Target, 6-carboxy-5,6,7,8-tetrahydropterin synthase from a Deltaproteobacteria bacterium: MFTVYKERIFSAAHQVLEPDGTLEPVHGHNWRLKVHVSARGLDQRAMVIDFHHLDRVMTEVLSPFEGRLLNDVPPFHDTSPTAENVARHLFETIARRIDDDRVRVRRVELWETEDACAIFERPPSGIES

Starting binder, a 124-residue nanobody: QVQLVESGGGLVQAGDSLRLACAASGITSSILLMGWFRQAPGKEREYIARISVPTGYTYYADSVKGRYTISRDNAKNTAYLQMNSLKPEDTANYYCAALTAEFFGGRFEFFFYWGQGTQVTVSS

Backbone model:
């Protein structure tokens, strides 16, 4: 199995929504997104995926967030834009664009700061204990 | 340099209404949101309402939801806080805040600004 990744930095602010109805302060971050893509075999160009294609998909998926408040981008009007929820949303959105019979998005890492990361990843395939 | 000036505070009776205004000046960048905090004596600051400048989308703390309405006049770079059914526990210094985004060095940076505050006193 081969795995490749691309990284992108995007700048966005967010406000975490508390279940008790309080409003937390708004925070801006330089988020670092790392997207891992896997395949069991290479294509006719000997690649998992063209890095330029992956980069274009990431750019398009991130464009609604760039320089914006995450709370303005669905589903974050009503779902708290925590790093975990944003990572899951980015995984799902990118996977809808990328996944096929050979190629799968495996993992998204979303760094809120240099030392704080949320990971959303596909469970290990076909293994149940 | 961005400056925020609050106005409209004062002394009112319980059950009254009051409208606060926050005028932003010195704007050279995009305002993403404007909002209001309050601080009662001996208490922590409470973020109570905000409005998204690009979308008009609003959020309210449960403590004021249904009684307060935030709005904005984009032409004047001014946010308003309409406060209805005021209670003595709403007595506080009310601060306007704004978040801006500036494109610098190939990325956006975010800056948070605060006003001087305007006092609201609600007597029983």
């Amino acid at each position: 199995m081969f795995t490749v990744y691309k990284e992108r930095i995007f700048s966005a602010a967010h406000q975490v929504l508390e279940p008790d109805g309080t409003l937390e302060p708004v925070h801006g971050h330089n988020w670092r997104l790392k997207v891992h893509v896997s395949a069991r075999g290479l294509d006719q160009r000997a690649m998992v995926i063209d890095f330029h294609h992956l980069d274009r998909v990431m750019t398009e998926v991130l464009s609604p967030f760039e320089g914006r408040l995450l709370n303005d981008v669905p589903p974050f009007h009503d779902t708290s834009p925590t790093a975990e929820n944003v990572a899951r949303h980015l995984f799902e959105t990118i996977a809808r664009r990328i996944d096929d019979d050979r190629v799968r998005v495996r993992r998204v890492e979303l760094w809120e700061t240099e030392d704080a990361c949320a990971i959303f990843e596909r469970p290990p395939s076909g293994i149940e204990s | 340099q961005v400056q925020l000036v609050e106005s409209g505070g004062g002394l009112v009776q319980a059950g009254d209404s009051l409208r606060l205004a926050c005028a932003a000046s010195g704007i050279t960048s995009s305002i993403l949101l404007m909002g209001w905090f309050r601080q009662a004596p001996g208490k922590e600051r409470e973020y109570i309402a905000r409005i998204s400048v690009p979308t008009g989308y609003t959020y309210y703390a449960d403590s004021v939801k249904g009684r307060y309405t935030i709005s904005r006049d984009n032409a004047k770079n001014t946010a308003y806080l309409q406060m209805n059914s005021l209670k003595p526990e709403d007595t506080a210094n009310y601060y306007c805040a704004a978040l801006t985004a500036e494109f610098f060095g190939g990325r956006f940076e975010f800056f948070f600004y605060w006003g001087q505050g305007t006092q609201v006193t609600v007597s029983s």

Residues are numbered sequentially along each chain, without an antibody numbering scheme. All structures were models, and computation alone decided whether a mutation strengthened, weakened or maintained binding.

The site combined strands, loops and a short helix of the target. From the nanobody's CDR3, Phe110 lay across target Ser11, Ala12, Ala13, Gly28 and Gly67, with binder Phe108 nearby against Glu66 and Gly67. CDR2 formed hydrogen bonds to target Gln15, Asp72 and the backbone of His77. CDR1 met target Val26, Arg68 and Leu69, while the framework reached the target loop from Gly21 to Pro25. Each trial was compared with the reference, the best design up to that point, which was initially the starting nanobody.

The first trial changed binder Pro54 to Val, Tyr59 to Lys and Phe110 to Leu, and was predicted to impair binding severely. Pro54 had only grazed target Arg68, but Tyr59 had rested against Leu17 and His77 and hydrogen-bonded to the His77 backbone. The variant could not be placed reliably on the target, so its contacts were unknown. Losing aromatic rings in both CDR2 and CDR3 was a plausible cause, though the mutations could not be separated here.

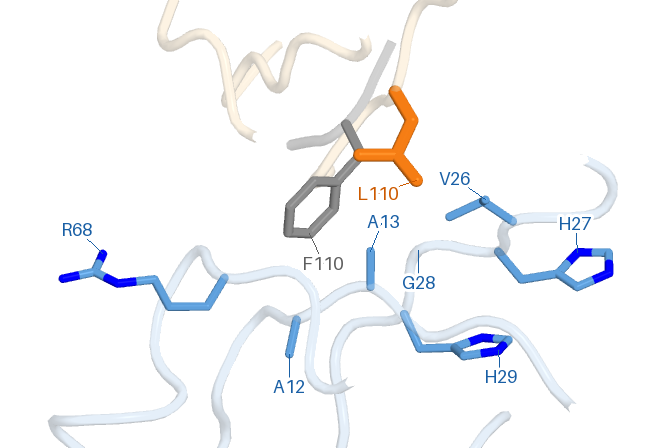
Phe110 to Leu near target Ala13, Val26 and Gly28, with the old side chain in gray, the new one in orange and the target's residues in blue. Dashes in these pictures mark polar contacts in a single prediction; the description keeps to bonds found in a majority of the models.

With Phe110 to Leu alone, the nanobody was expected to be a much weaker binder. Leucine stayed against target Ala13 and Gly28 but left Ser11, Ala12 and Gly67 for Val26 and His27. The whole nanobody shifted, and CDR1 lost contact with target Arg68 and Val26. Glycine and alanine leave the backbone exposed, and a flat ring probably covered that surface better than a branched side chain could.

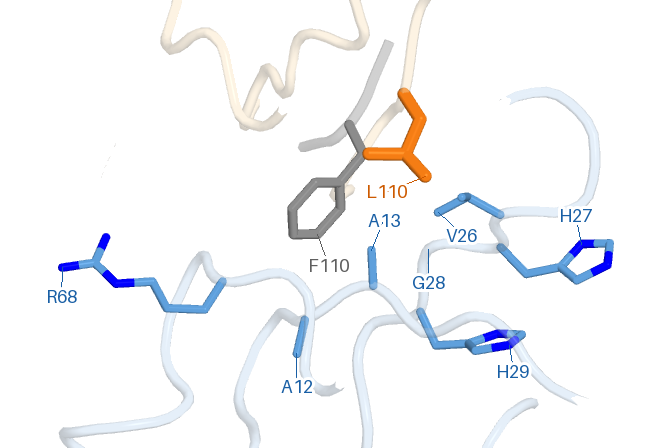
Phe110 to Leu, shown with target Ala12, Ala13, Val26, His27 and Gly28.

Binder Phe103 to Leu, also in CDR3, left predicted binding about the same. Neither side chain made lasting contact with the target, which suggested why the substitution that had been so costly at position 110 mattered little here. A hydrogen bond from binder Thr55 to target Asp72 disappeared without evident penalty. The reference was retained.

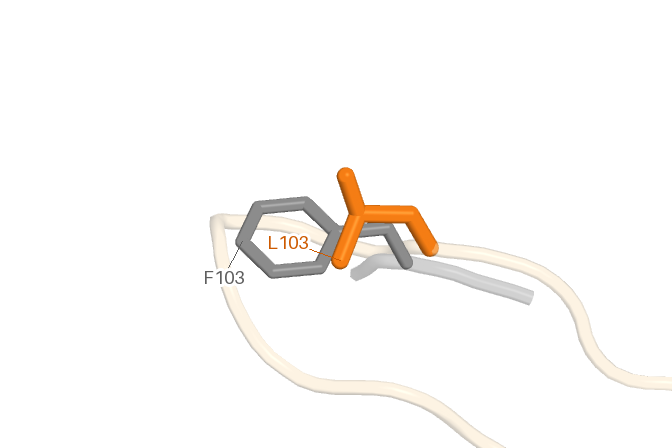
Phe103 to Leu, with no target residue near enough to be drawn.

The next trial combined Leu32 to Ile, Tyr57 to Trp and Phe108 to Leu, and was predicted to impair binding greatly. In the reference, Leu32 had leaned on target Arg68, Tyr57 on His77, and Phe108 on Glu66 and Gly67, with the Phe108 backbone also hydrogen-bonded to Ser11. No dependable complex emerged for the variant. All three CDRs had changed together, so no single mutation could be blamed.

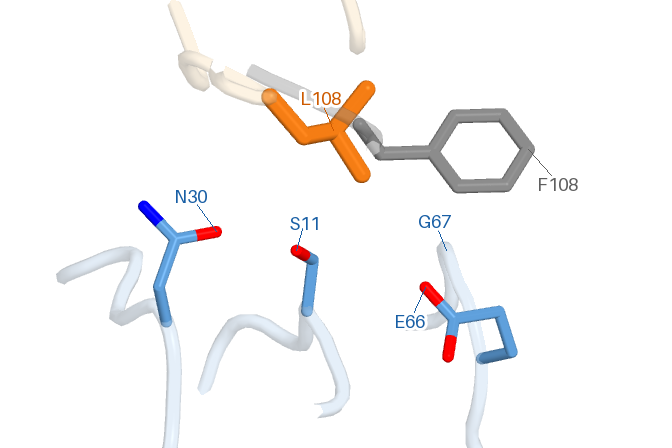
Phe108 to Leu beside target Ser11, Asn30, Glu66 and Gly67.

Thr55 to Asn in CDR2 was expected to make little difference to binding. Threonine had touched and hydrogen-bonded to target Asp72, whereas asparagine only brushed Asp72 and His77. Binder Arg107 also lost its contact with target Asn30. These interactions appeared dispensable, but nothing was gained, and the mutation was not kept.

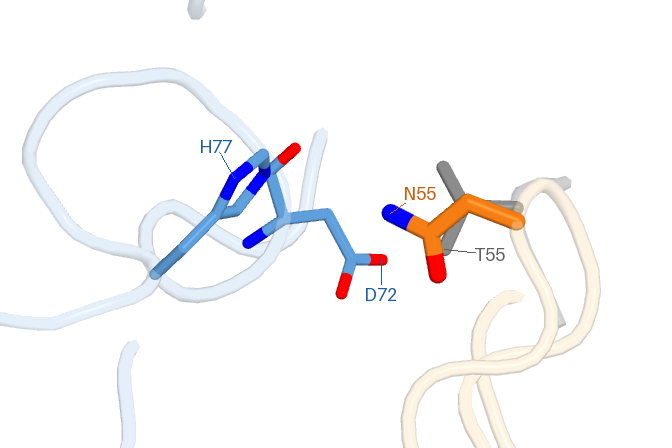
Thr55 to Asn beside target Asp72 and His77.

A much weaker binder was expected from Pro54 to Ser, Tyr59 to Met and Phe108 to Leu together. Again the position of the nanobody was too uncertain to reveal new contacts. Methionine lacks the ring and hydroxyl that Tyr59 had presented near target His77, and leucine offers less flat surface to Glu66 and Gly67. Both Tyr59 and Phe108 had now been replaced in repeated poor outcomes, but always alongside other changes.

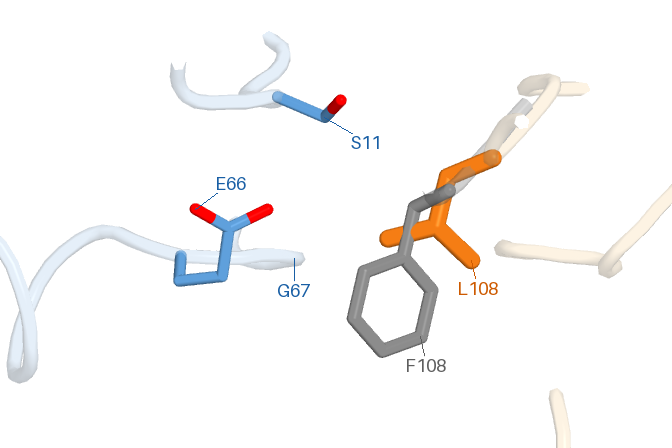
Phe108 to Leu, shown with target Ser11, Glu66 and Gly67.

Phe112 to Tyr in CDR3 was predicted to improve binding. Phenylalanine had made no persistent contact, while tyrosine settled against target Val26 and hydrogen-bonded to its backbone. The added hydroxyl probably gave the ring a polar attachment that held it in place. Binder Leu99 also came against Val26, and framework Tyr47 against target Glu24. This design became the reference.

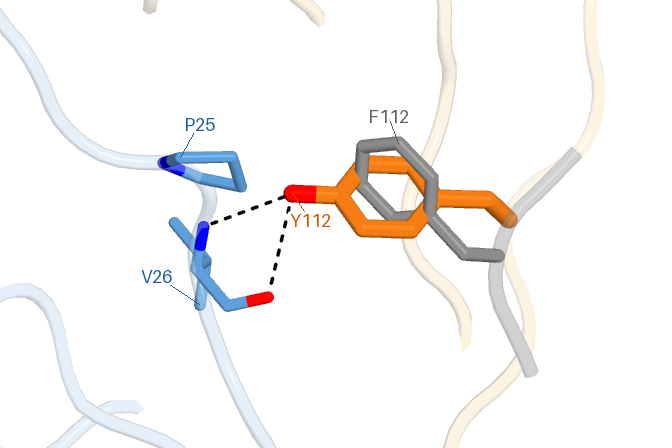
Phe112 to Tyr next to target Pro25 and Val26.

Changing Arg50 to Asn, Thr55 to Val and Arg107 to Asn left the nanobody a roughly equal binder in the predictions. Asn50 preserved the hydrogen bond to target Gln15, and Val55, similar in shape to threonine, still touched Asp72. Position 107 exchanged its contact with target Asn30 for a faint one with Ser11. Neither arginine seemed essential, although opposing effects could have cancelled. The reference stayed as it was.

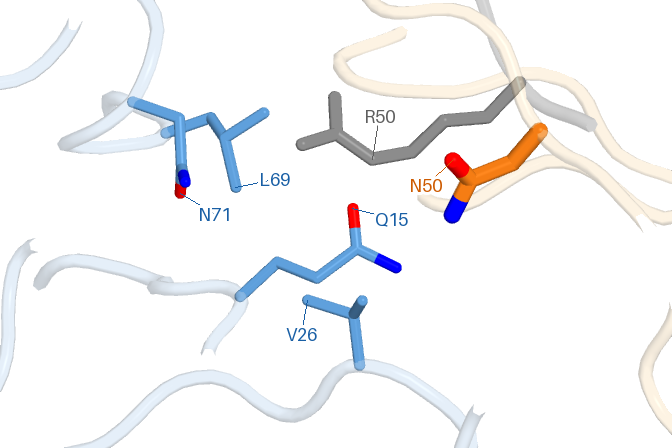
Arg50 to Asn among target Gln15, Val26, Leu69 and Asn71.

Phe110 to Ser, made on its own, was predicted to impair binding severely. The ring had spanned the target surface from Ser11 and Ala13 to Gly28 and Gly67, and without it no reliable binding position was found. Serine is small and polar and could cover little of that patch. Together with the leucine result, this pointed to Phe110 as an anchor that worked through both size and shape.

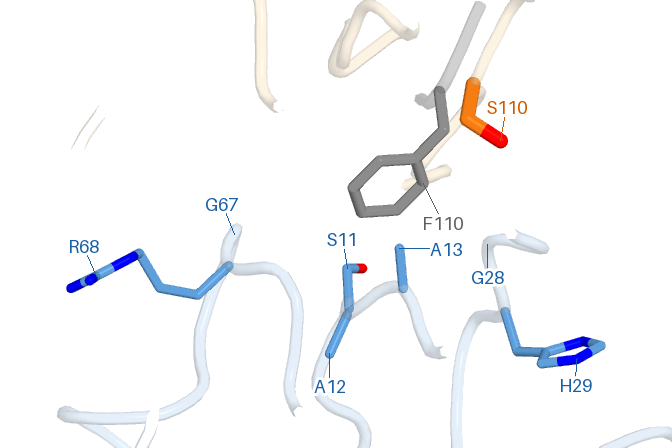
Phe110 to Ser, with target Ser11, Ala12, Ala13, Gly28 and Gly67.

Binder Leu99 to Phe gave a design expected to be a stronger binder. Leucine had touched target Val26, and phenylalanine kept that contact while extending to Ala13. The larger ring presumably filled nonpolar space bordering the patch under Phe110. Framework Ala61 lost its contact with target Leu23, apparently at little cost. Phe99 joined Tyr112 in the new reference.

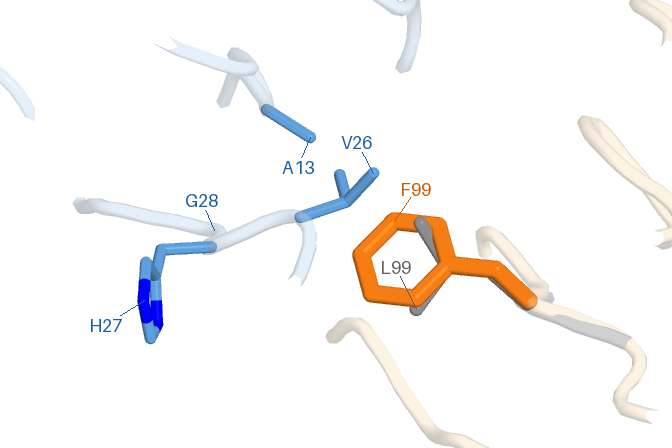
Leu99 to Phe near target Ala13, Val26, His27 and Gly28.

Leu33 to Val, Tyr57 to Phe and Ala101 to Ser were together predicted to improve binding. Val33 kept contact with target Val26 but no longer reached Leu69, and Phe57 lay against His77 as tyrosine had. Ala101 had simply touched target Gly67, whereas serine hydrogen-bonded to its backbone. Elsewhere, binder Phe37 met target Pro25 and Phe99 reached His27. The new hydrogen bond was an attractive explanation, but no variant isolated it. All three mutations were carried into the reference.

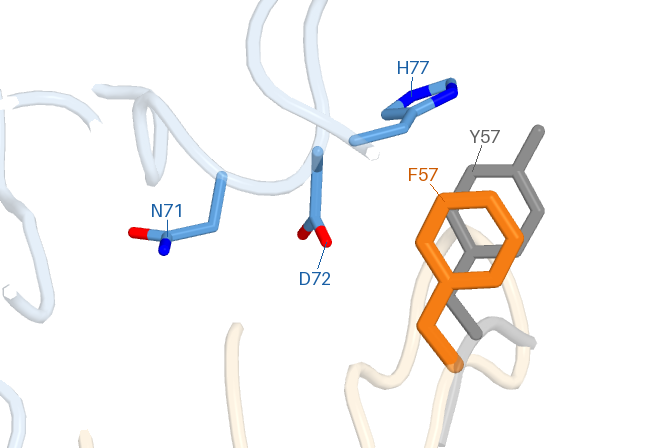
Tyr57 to Phe beside target Asn71, Asp72 and His77.

Phe57 to Arg left expected binding essentially unchanged. Arginine maintained the contact with target His77 and added a hydrogen bond to its backbone. An extra bond need not help, since its benefit may be offset by stripping water from a charged group and ordering a flexible chain. Position 57 evidently did not require a ring, but the reference kept phenylalanine.

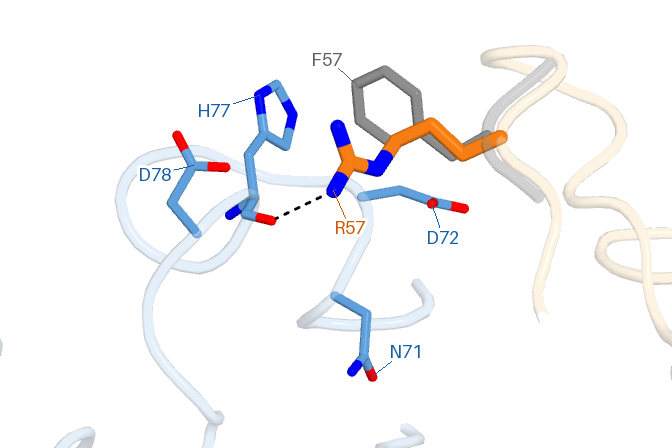
Phe57 to Arg near target Asn71, Asp72, His77 and Asp78.

The combination of Arg50 to Pro, Arg107 to Asp and Phe110 to His was expected to yield a far weaker binder. Pro50 lost the hydrogen bond to target Gln15, and position 107 remained marginal. His110 held only Gly28 of the patch that phenylalanine had covered, while binder Ser101 and Phe108 lost their hydrogen bonds to target Gly67 and Ser11. A smaller, more polar ring may have been a poor anchor, consistent with the other substitutions at 110, though proline could also have disturbed the local backbone.

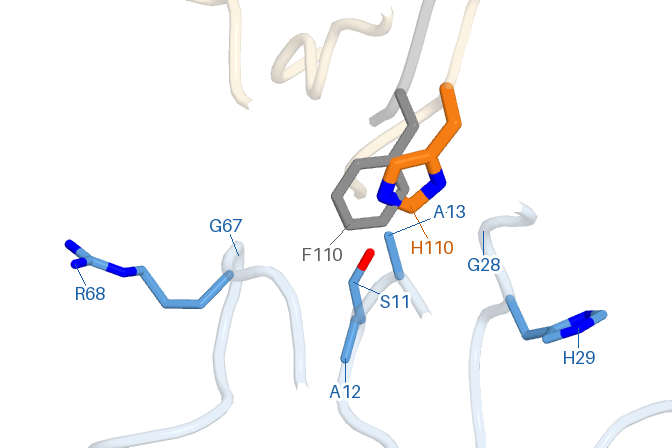
Phe110 to His among target Ser11, Ala12, Ala13, Gly28 and Gly67.

Phe99 to Val was predicted to impair binding, plainly but less drastically. Valine still touched target Val26 but fell short of Ala13 and His27. Like leucine before it, valine reached only Val26 and fared worse than phenylalanine, which supported the inference that this position rewarded a side chain large enough to bridge to Ala13. The reference kept Phe99.

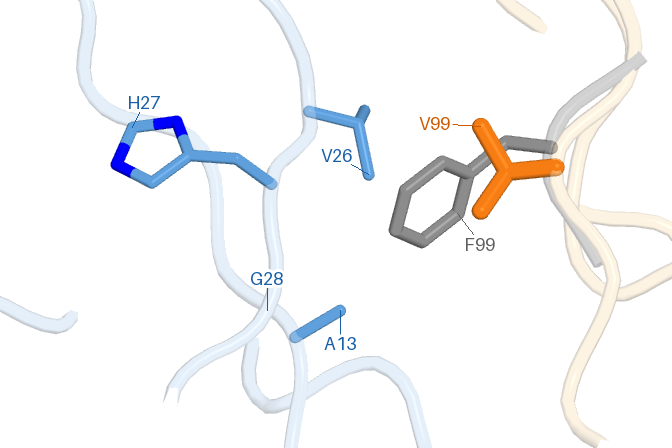
Phe99 to Val, with target Ala13, Val26, His27 and Gly28.

For Arg50 to Glu, Ser52 to Thr and Tyr112 to Val together, the prediction was a much weaker binder. Glu50 and Thr52 preserved the hydrogen bonds to target Gln15 and Asp72, and Thr52 added a contact with Leu69. Val112, however, lost both the hydrogen bond and the close fit to target Val26, and framework Phe37 and Tyr47 gave up contacts with target Leu23, Glu24 and Pro25. Loosening along this loop was a likely contributor, although the charge reversal at position 50 could not be excluded.

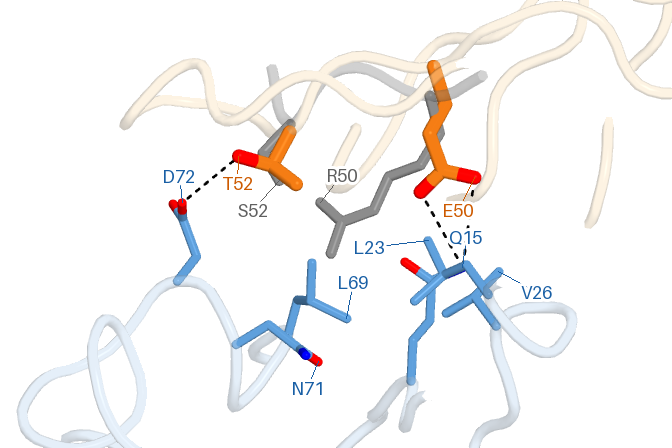
Arg50 to Glu and Ser52 to Thr, shown with target Gln15, Leu69, Asn71 and Asp72.

The best design overall carried Leu33 to Val, Tyr57 to Phe, Leu99 to Phe, Ala101 to Ser and Phe112 to Tyr. It was expected to be a far stronger binder than the starting nanobody, and its interface was modelled with confidence.

Final design: QVQLVESGGGLVQAGDSLRLACAASGITSSILVMGWFRQAPGKEREYIARISVPTGFTYYADSVKGRYTISRDNAKNTAYLQMNSLKPEDTANYYCAAFTSEFFGGRFEFFYYWGQGTQVTVSS

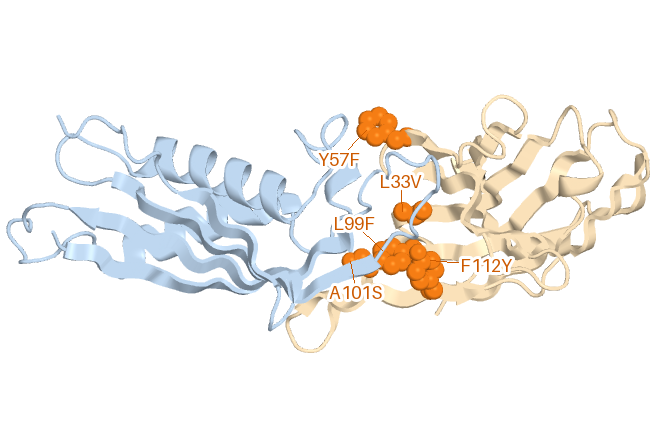
The whole final complex, with the target in pale blue, the binder in pale orange and the side chains that differ from the start as orange spheres.

For this target, the predictions favored an aromatic CDR3 laid over small residues and exposed backbone. The clearest preferences were phenylalanine at binder position 110 over target Ser11 to Ala13, Gly28 and Gly67, phenylalanine at 99 bridging Ala13, Val26 and His27, and tyrosine at 112 bonding to the Val26 backbone. Serine at 101, bonded to target Gly67, was favored only as part of a group with Val33 and Phe57. Binder Phe108 and Tyr59 looked worth keeping, on evidence from combined mutations alone. Positions 55, 57 and 103 tolerated some variety, as did 107 in one combination, and position 50 accepted asparagine in that same combination while still bonding to target Gln15. The changes to avoid were smaller or more polar side chains at 110, shorter aliphatic ones at 99, and probably the loss of the ring and hydroxyl at 112.